# Fitting a helical minibinder to a HEAT repeat protein

The chemical problem here is to cover a largely hydrophobic helical surface while accommodating the charged groups around it. The target, a HEAT repeat domain-containing protein from a Chloroflexota bacterium, presents leucines and aromatic rings alongside glutamates and an arginine. All structures and binding changes below are a computational model's predictions, not experimental observations.

Target sequence: MNSLIHAGMNIVLSQYEPENSDVEHRFIELLTFSSFDEIVELLDWIDARYWTEFPIWARNLIYRLTCLLEPQNIAIRDRAAMGLRSFGPDWDDEADRLETEAGRLRMNSKEIRYAH

Starting binder, 71 residues: SELEELIEKMREDATDFAKRLYKYLLEKSGVVEREDVKEIVRETLSRKYGDALELIDFDEFMEEIFEELEQ

In silico complex, binder last:
């Protein structure tokens, strides 16, 4: 289990505590400077555990970072949009933005492949 | 004062985190937009400092950091 997944488990276990800021800050620090592959491992772990307990703020940050780390990655944008829609309607605008961006990238990617 | 010390600590945290994040994203993706970095720093500091973050002009402060980084 990588240290990022361990930190993610800790925020789940402590999220109802009144003063969990150290746990959150440790998670954010590890997450922000993790590699794309490590963050995707965390996402896979979250999905496998039926992650209704994983904090929405943290999952949103995860999606934002994966998209920033790989600005041309269509699949991660699709995955993030699907995940945001599952949180309820408050996140639909961000999901729409990611779907639009993925669509734009699909058109650009097809153009690049054909030029090859 | 305690309030001035808190404000200075928030500014130091924001500066350190923003510079590290800006450089990290630029290194990894080749492109970084100021707004993306600013929103991540805002979320991070909001979770640490809560309403105290309202004591600073966050947008103005981040602009100063970005100007230093892009020189």
């Amino acid at each position: 289990m990588n240290s990022l997944i361990h930190a993610g488990m800790n925020i789940v276990l402590s999220q109802y505590e009144p003063e969990n800021s150290d746990v959150e800050h440790r998670f954010i620090e590890l997450l922000t400077f993790s590699s794309f592959d490590e963050i995707v491992e965390l996402l896979d772990w979250i999905d496998a555990r039926y992650w209704t307990e994983f904090p929405i703020w943290a999952r949103n940050l995860i999606y934002r970072l994966t998209c920033l780390l790989e600005p041309q990655n269509i699949a991660i944008r699709d995955r993030a949009a699907m995940g945001l829609r599952s949180f309820g309607p408050d996140w639909d605008d961000e999901a729409d933005r990611l779907e639009t961006e993925a669509g734009r990238l699909r058109m650009n990617s097809k153009e690049i492949r054909y030029a090859h | 004062s305690e309030l001035e010390e808190l404000i200075e600590k928030m500014r130091e945290d924001a500066t350190d985190f923003a510079k590290r994040l800006y450089k990290y994203l630029l290194e990894k993706s080749g492109v970084v937009e100021r707004e993306d970095v600013k929103e991540i720093v805002r979320e991070t500091l909001s979770r640490k400092y809560g309403d105290a973050l309202e004591l600073i002009d966050f947008d103005e402060f981040m602009e100063e950091i970005f100007e230093e980084l892009e020189q």

Binder helix 1 lies across target T32, F33, L68 and L69, while helix 2 meets target E24, I28, W57 and the stretch from L61 to L68. Every mutation is in the binder, and each mutant is compared with the baseline, the best design up to that point.

## Helix 1 against target F33 and L69

Y24K has lower predicted affinity than the baseline. Binder Y24 rests against target F33 and L69 and hydrogen bonds to the backbone of F33 and S34. Lysine keeps both nonpolar contacts and bonds to the backbone of T32 and S34 instead. In this setting, its flexible chain may cover the surface less well than a ring.

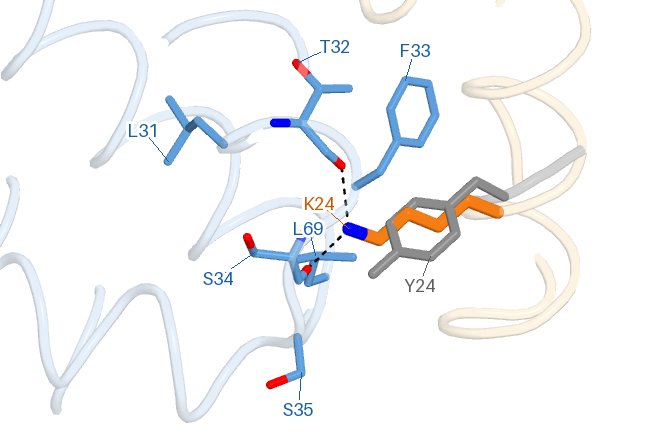
Y24K beside target T32, F33, S34 and L69, with the old side chain gray, the new one orange and target residues blue. In every panel, a dashed line is a polar contact in that particular model; the text follows the consensus of the predictions, so the two can differ.

L21Y, assessed against the target, gives a large predicted loss in affinity. Binder L21 touches target T32, and with tyrosine there the model cannot place the binder reliably. The ring may be too bulky for the space.

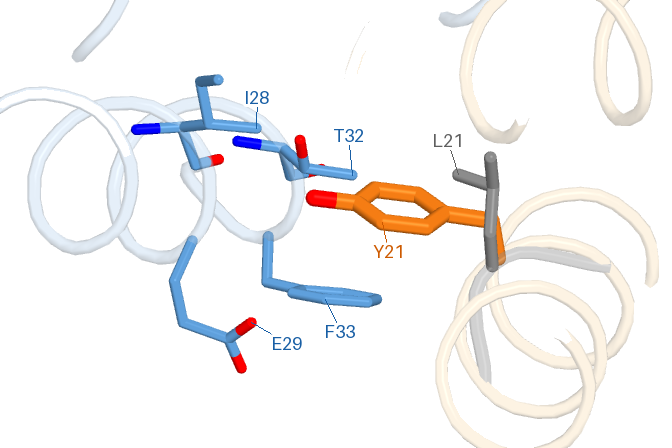
L21Y overlaid on the baseline pose, near target T32 and F33.

The F17D form is predicted to grip the target much less tightly. Binder F17 covers target T32 and F33, whereas the mutant has no dependable binding pose. Aspartate removes the ring and brings negative charge near target E29, and either could hurt.

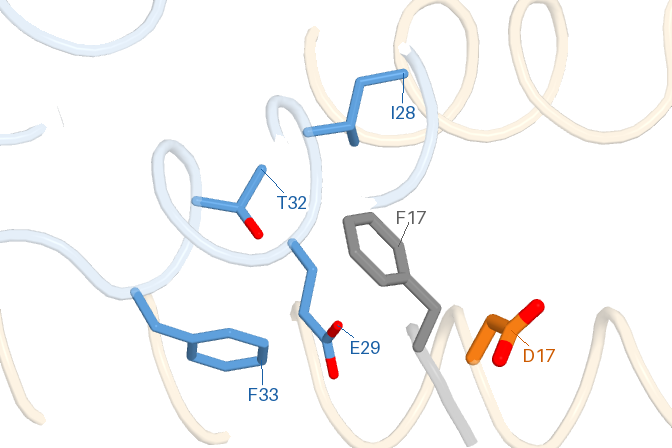
F17D with target I28, E29, T32 and F33.

If K28R is introduced, predicted binding suffers. Both side chains lean from helix 1 onto target L69, so the contacts don't explain the drop.

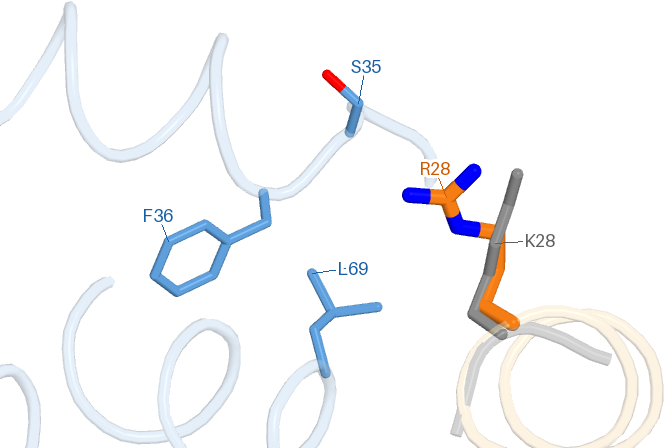
K28R with target S35, F36 and L69.

## Helix 2 near target W57, and the neighbouring helix 1 contacts

For E39M, T44S and R47D together, predicted affinity is badly compromised, and the pose becomes uncertain. In the baseline, binder E39 grazes target R64, T44 meets target I28, and R47 lies against target W57 while forming a salt bridge with target E24. Putting an acid opposite E24 is an obvious suspect, but the three mutations can't be separated.

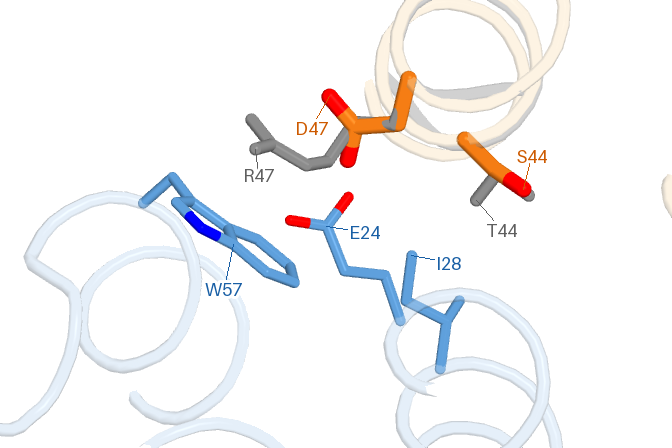
R47D and T44S overlaid on the baseline pose, with target E24, I28 and W57.

L21S gets a neutral verdict from the model. Serine touches target F33 where leucine touched T32. Elsewhere, binder F17 gains target E29, Y24 trades target L69 for T32, and E39 replaces I40 against target R64. Given the tyrosine result, position 21 seems to tolerate shrinking better than growing. The baseline keeps leucine.

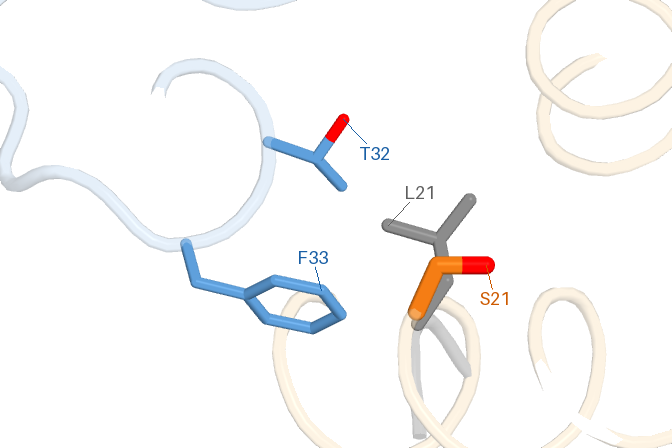
L21S beside target T32 and F33.

E43Q has higher predicted affinity and becomes the baseline. Binder E43, on helix 2, only brushes target W57, and glutamine is similarly peripheral near target L61 and R64. Removing a charge beside a hydrophobic patch may help, though such faint contacts don't establish a cause.

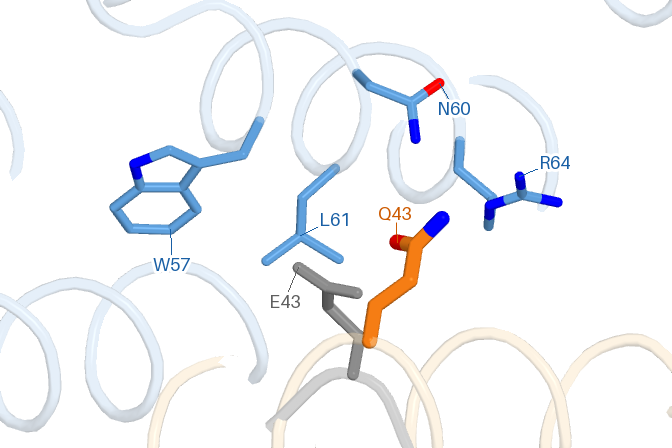
E43Q with target W57, L61 and R64.

L25M brings a steep loss in computed affinity. Binder L25 nestles against target L68 and L69, but methionine leaves the binder without a trustworthy placement. Both are hydrophobic, which suggests that leucine's branched shape matters.

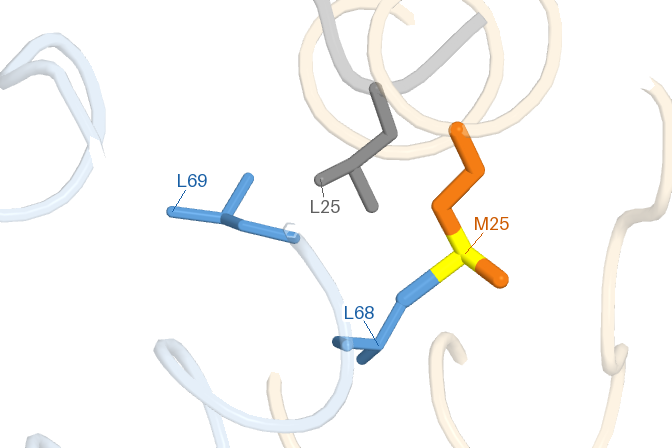
L25M facing target L68 and L69.

The form carrying R20W, K28M and K48Y is expected to hold the target far more loosely, and its pose is unresolved. Binder R20 had paired with target E29 and touched F33, K28 had met target L69, and K48 had skimmed target H25. Three positive charges go at once, including a salt bridge partner, so no single mutation can be blamed.

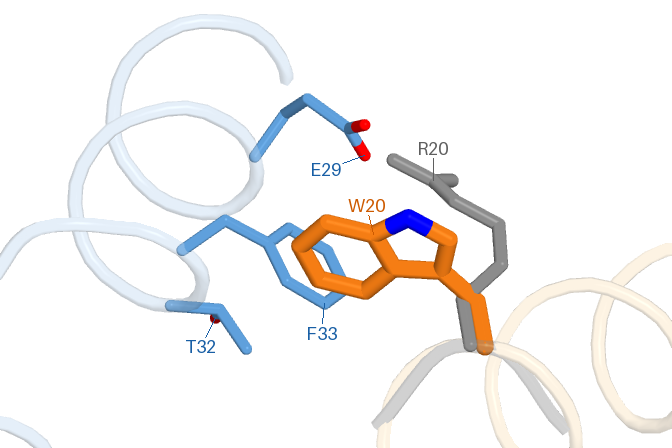
R20W overlaid on the baseline pose, with target E29, T32 and F33.

## Around target I28 and the L69 edge

With T44Y introduced, predicted binding stays about the same. Threonine meets only target I28, while tyrosine also reaches target H25 and E29 and hydrogen bonds to the latter. Binder D36 gains a salt bridge with target R64, and L21 and R47 add contacts, but binder R20 loses its bridge to E29. These changes may cancel out, and the baseline is unchanged.

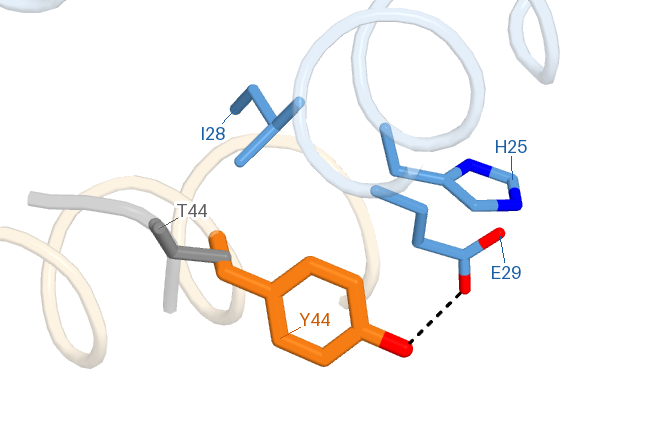
T44Y with target H25, I28 and E29.

For S29A, predicted affinity is improved, and this mutant becomes the baseline. At the end of the helix 1 contact strip, both residues touch target L69 and P71. Alanine favors helices and spares a hydroxyl from sitting against nonpolar groups, either of which could explain the gain.

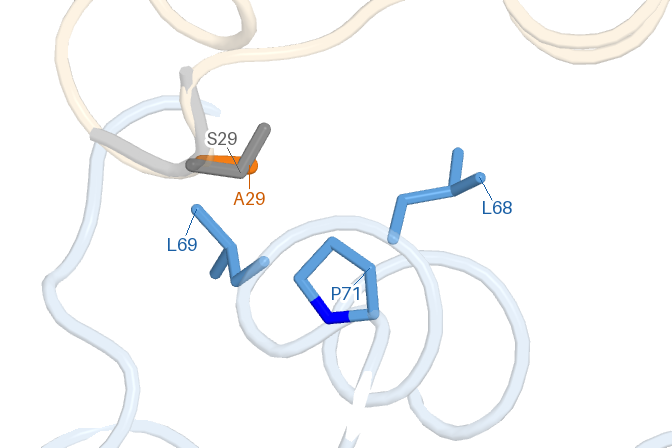
S29A beside target L68, L69 and P71.

F17V is judged a severe loss in predicted binding. With the ring against target T32 and F33 gone, no convincing pose emerges. Valine is uncharged and hydrophobic, so the missing ring is the simplest explanation for both this result and F17D.

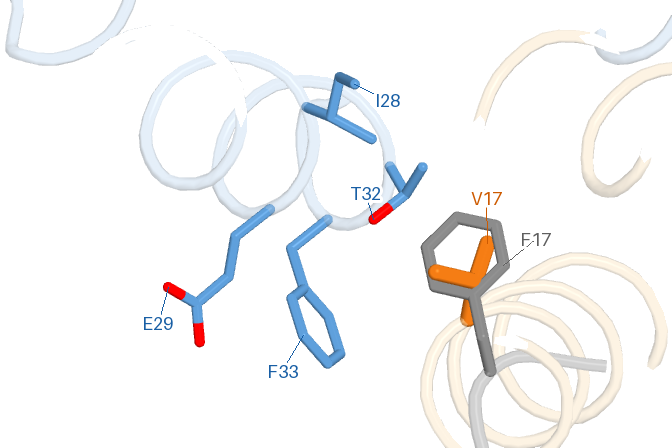
F17V with target I28, E29, T32 and F33.

Y24K, T44Y and R47K together have higher predicted affinity, and all three enter the baseline. Binder K24 again bonds to the backbone of target T32 and S34 while touching F33 and L69. Binder Y44 covers target H25 and I28, this time without bonding to E29. Binder K47 preserves arginine's salt bridge with target E24 and its contacts with I28 and W57, and also lies along E24 and H25. Binder F17 and L21 gain target E29 and T32 respectively, while L25 loses target L69.

On earlier baselines, Y24K alone was unfavorable and T44Y was neutral, and R47K is never tested alone. The gain could come from K47, from the combination or from the changed background.

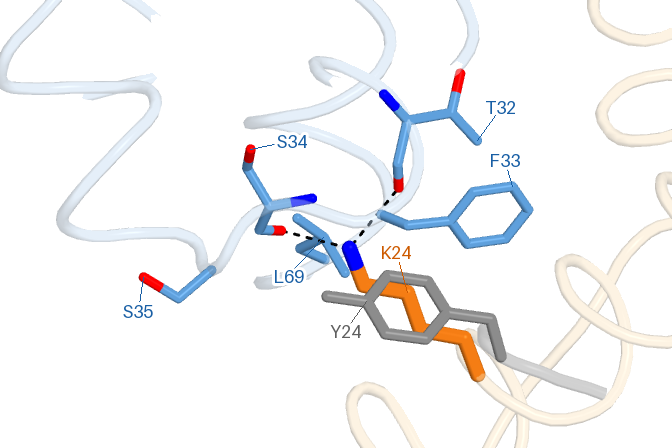
Y24K in the triple mutant, with target T32, F33, S34 and L69.

## The rim at target E24 and H25, and the leucine patch

K47L, modelled against the target, loses affinity. Leucine still touches target E24, I28 and W57, but gives up the salt bridge and the contact with H25. Binder Q43 picks up target I28, evidently without compensating. Lysine probably suits this spot by offering both a nonpolar stem and a charged tip.

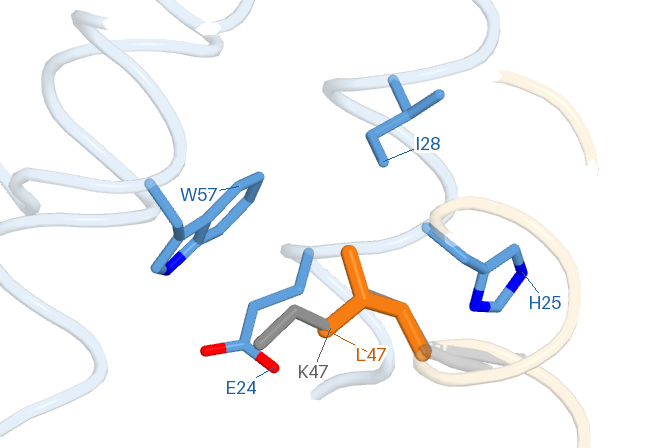
K47L with target E24, H25, I28 and W57.

The K48Q form is predicted to bind less tightly. Either residue touches target H25, but binder F17 loses target E29 and A29 loses target L69. Losing positive charge near an acidic region may contribute, although the local contact doesn't explain the result.

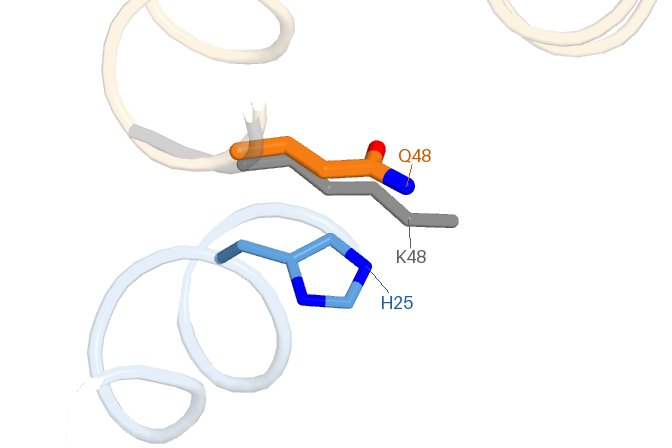
K48Q beside target H25.

If L21A, L25D and A29M are introduced together, predicted binding is heavily impaired and the placement becomes unreliable. Binder L21 had covered target T32 and F33, L25 had met target L68, and A29 had touched target L69 and P71. Aspartate against a leucine patch looks costly, particularly where even methionine fares poorly, but its effect isn't isolated.

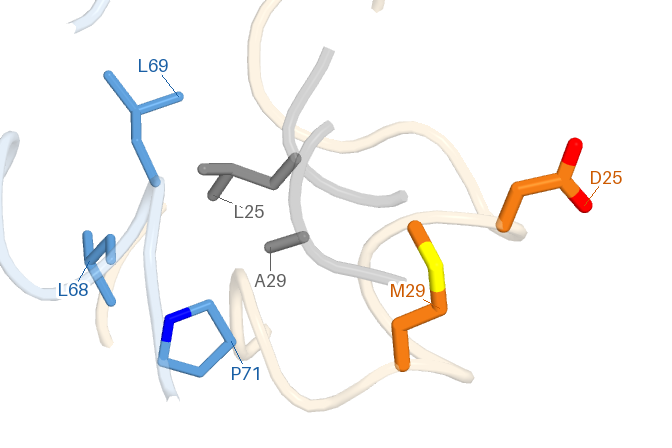
A29M and L25D overlaid on the baseline pose, with target L68, L69 and P71.

## What this target asks of a binder

The best design overall carries Y24K, S29A, E43Q, T44Y and R47K. It is predicted to bind far better than the starting binder, with a confidently modelled interface.

Final sequence: SELEELIEKMREDATDFAKRLYKKLLEKAGVVEREDVKEIVRQYLSKKYGDALELIDFDEFMEEIFEELEQ

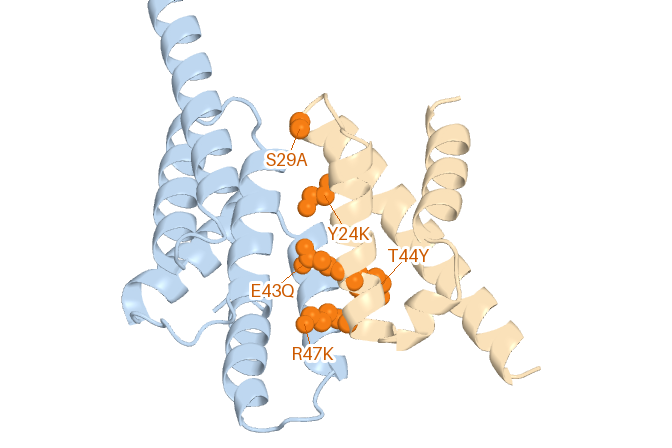
The whole final complex, with the target pale blue, the binder pale orange and side chains that differ from the start shown as orange spheres.

On binder helix 1, the predictions favor phenylalanine at 17 over target T32 and F33, leucine at 25 against target L68, and alanine at 29 beside target L69 and P71. Position 21 accepts leucine or serine, and 28 prefers lysine to arginine. Binder R20 pairs with target E29, though it is never varied alone.

On binder helix 2, they favor neutral glutamine at 43, a long positive side chain at 47 to pair with target E24, and lysine at 48 beside target H25. Binder I40 covers target L61, R64 and L65, and D36 pairs with R64, but neither is tested. Binder K24 and Y44 are supported only in combination with K47.

The predictions argue against removing the ring at binder position 17, crowding 21, reshaping the leucine at 25, or stripping positive charge from 47 and 48.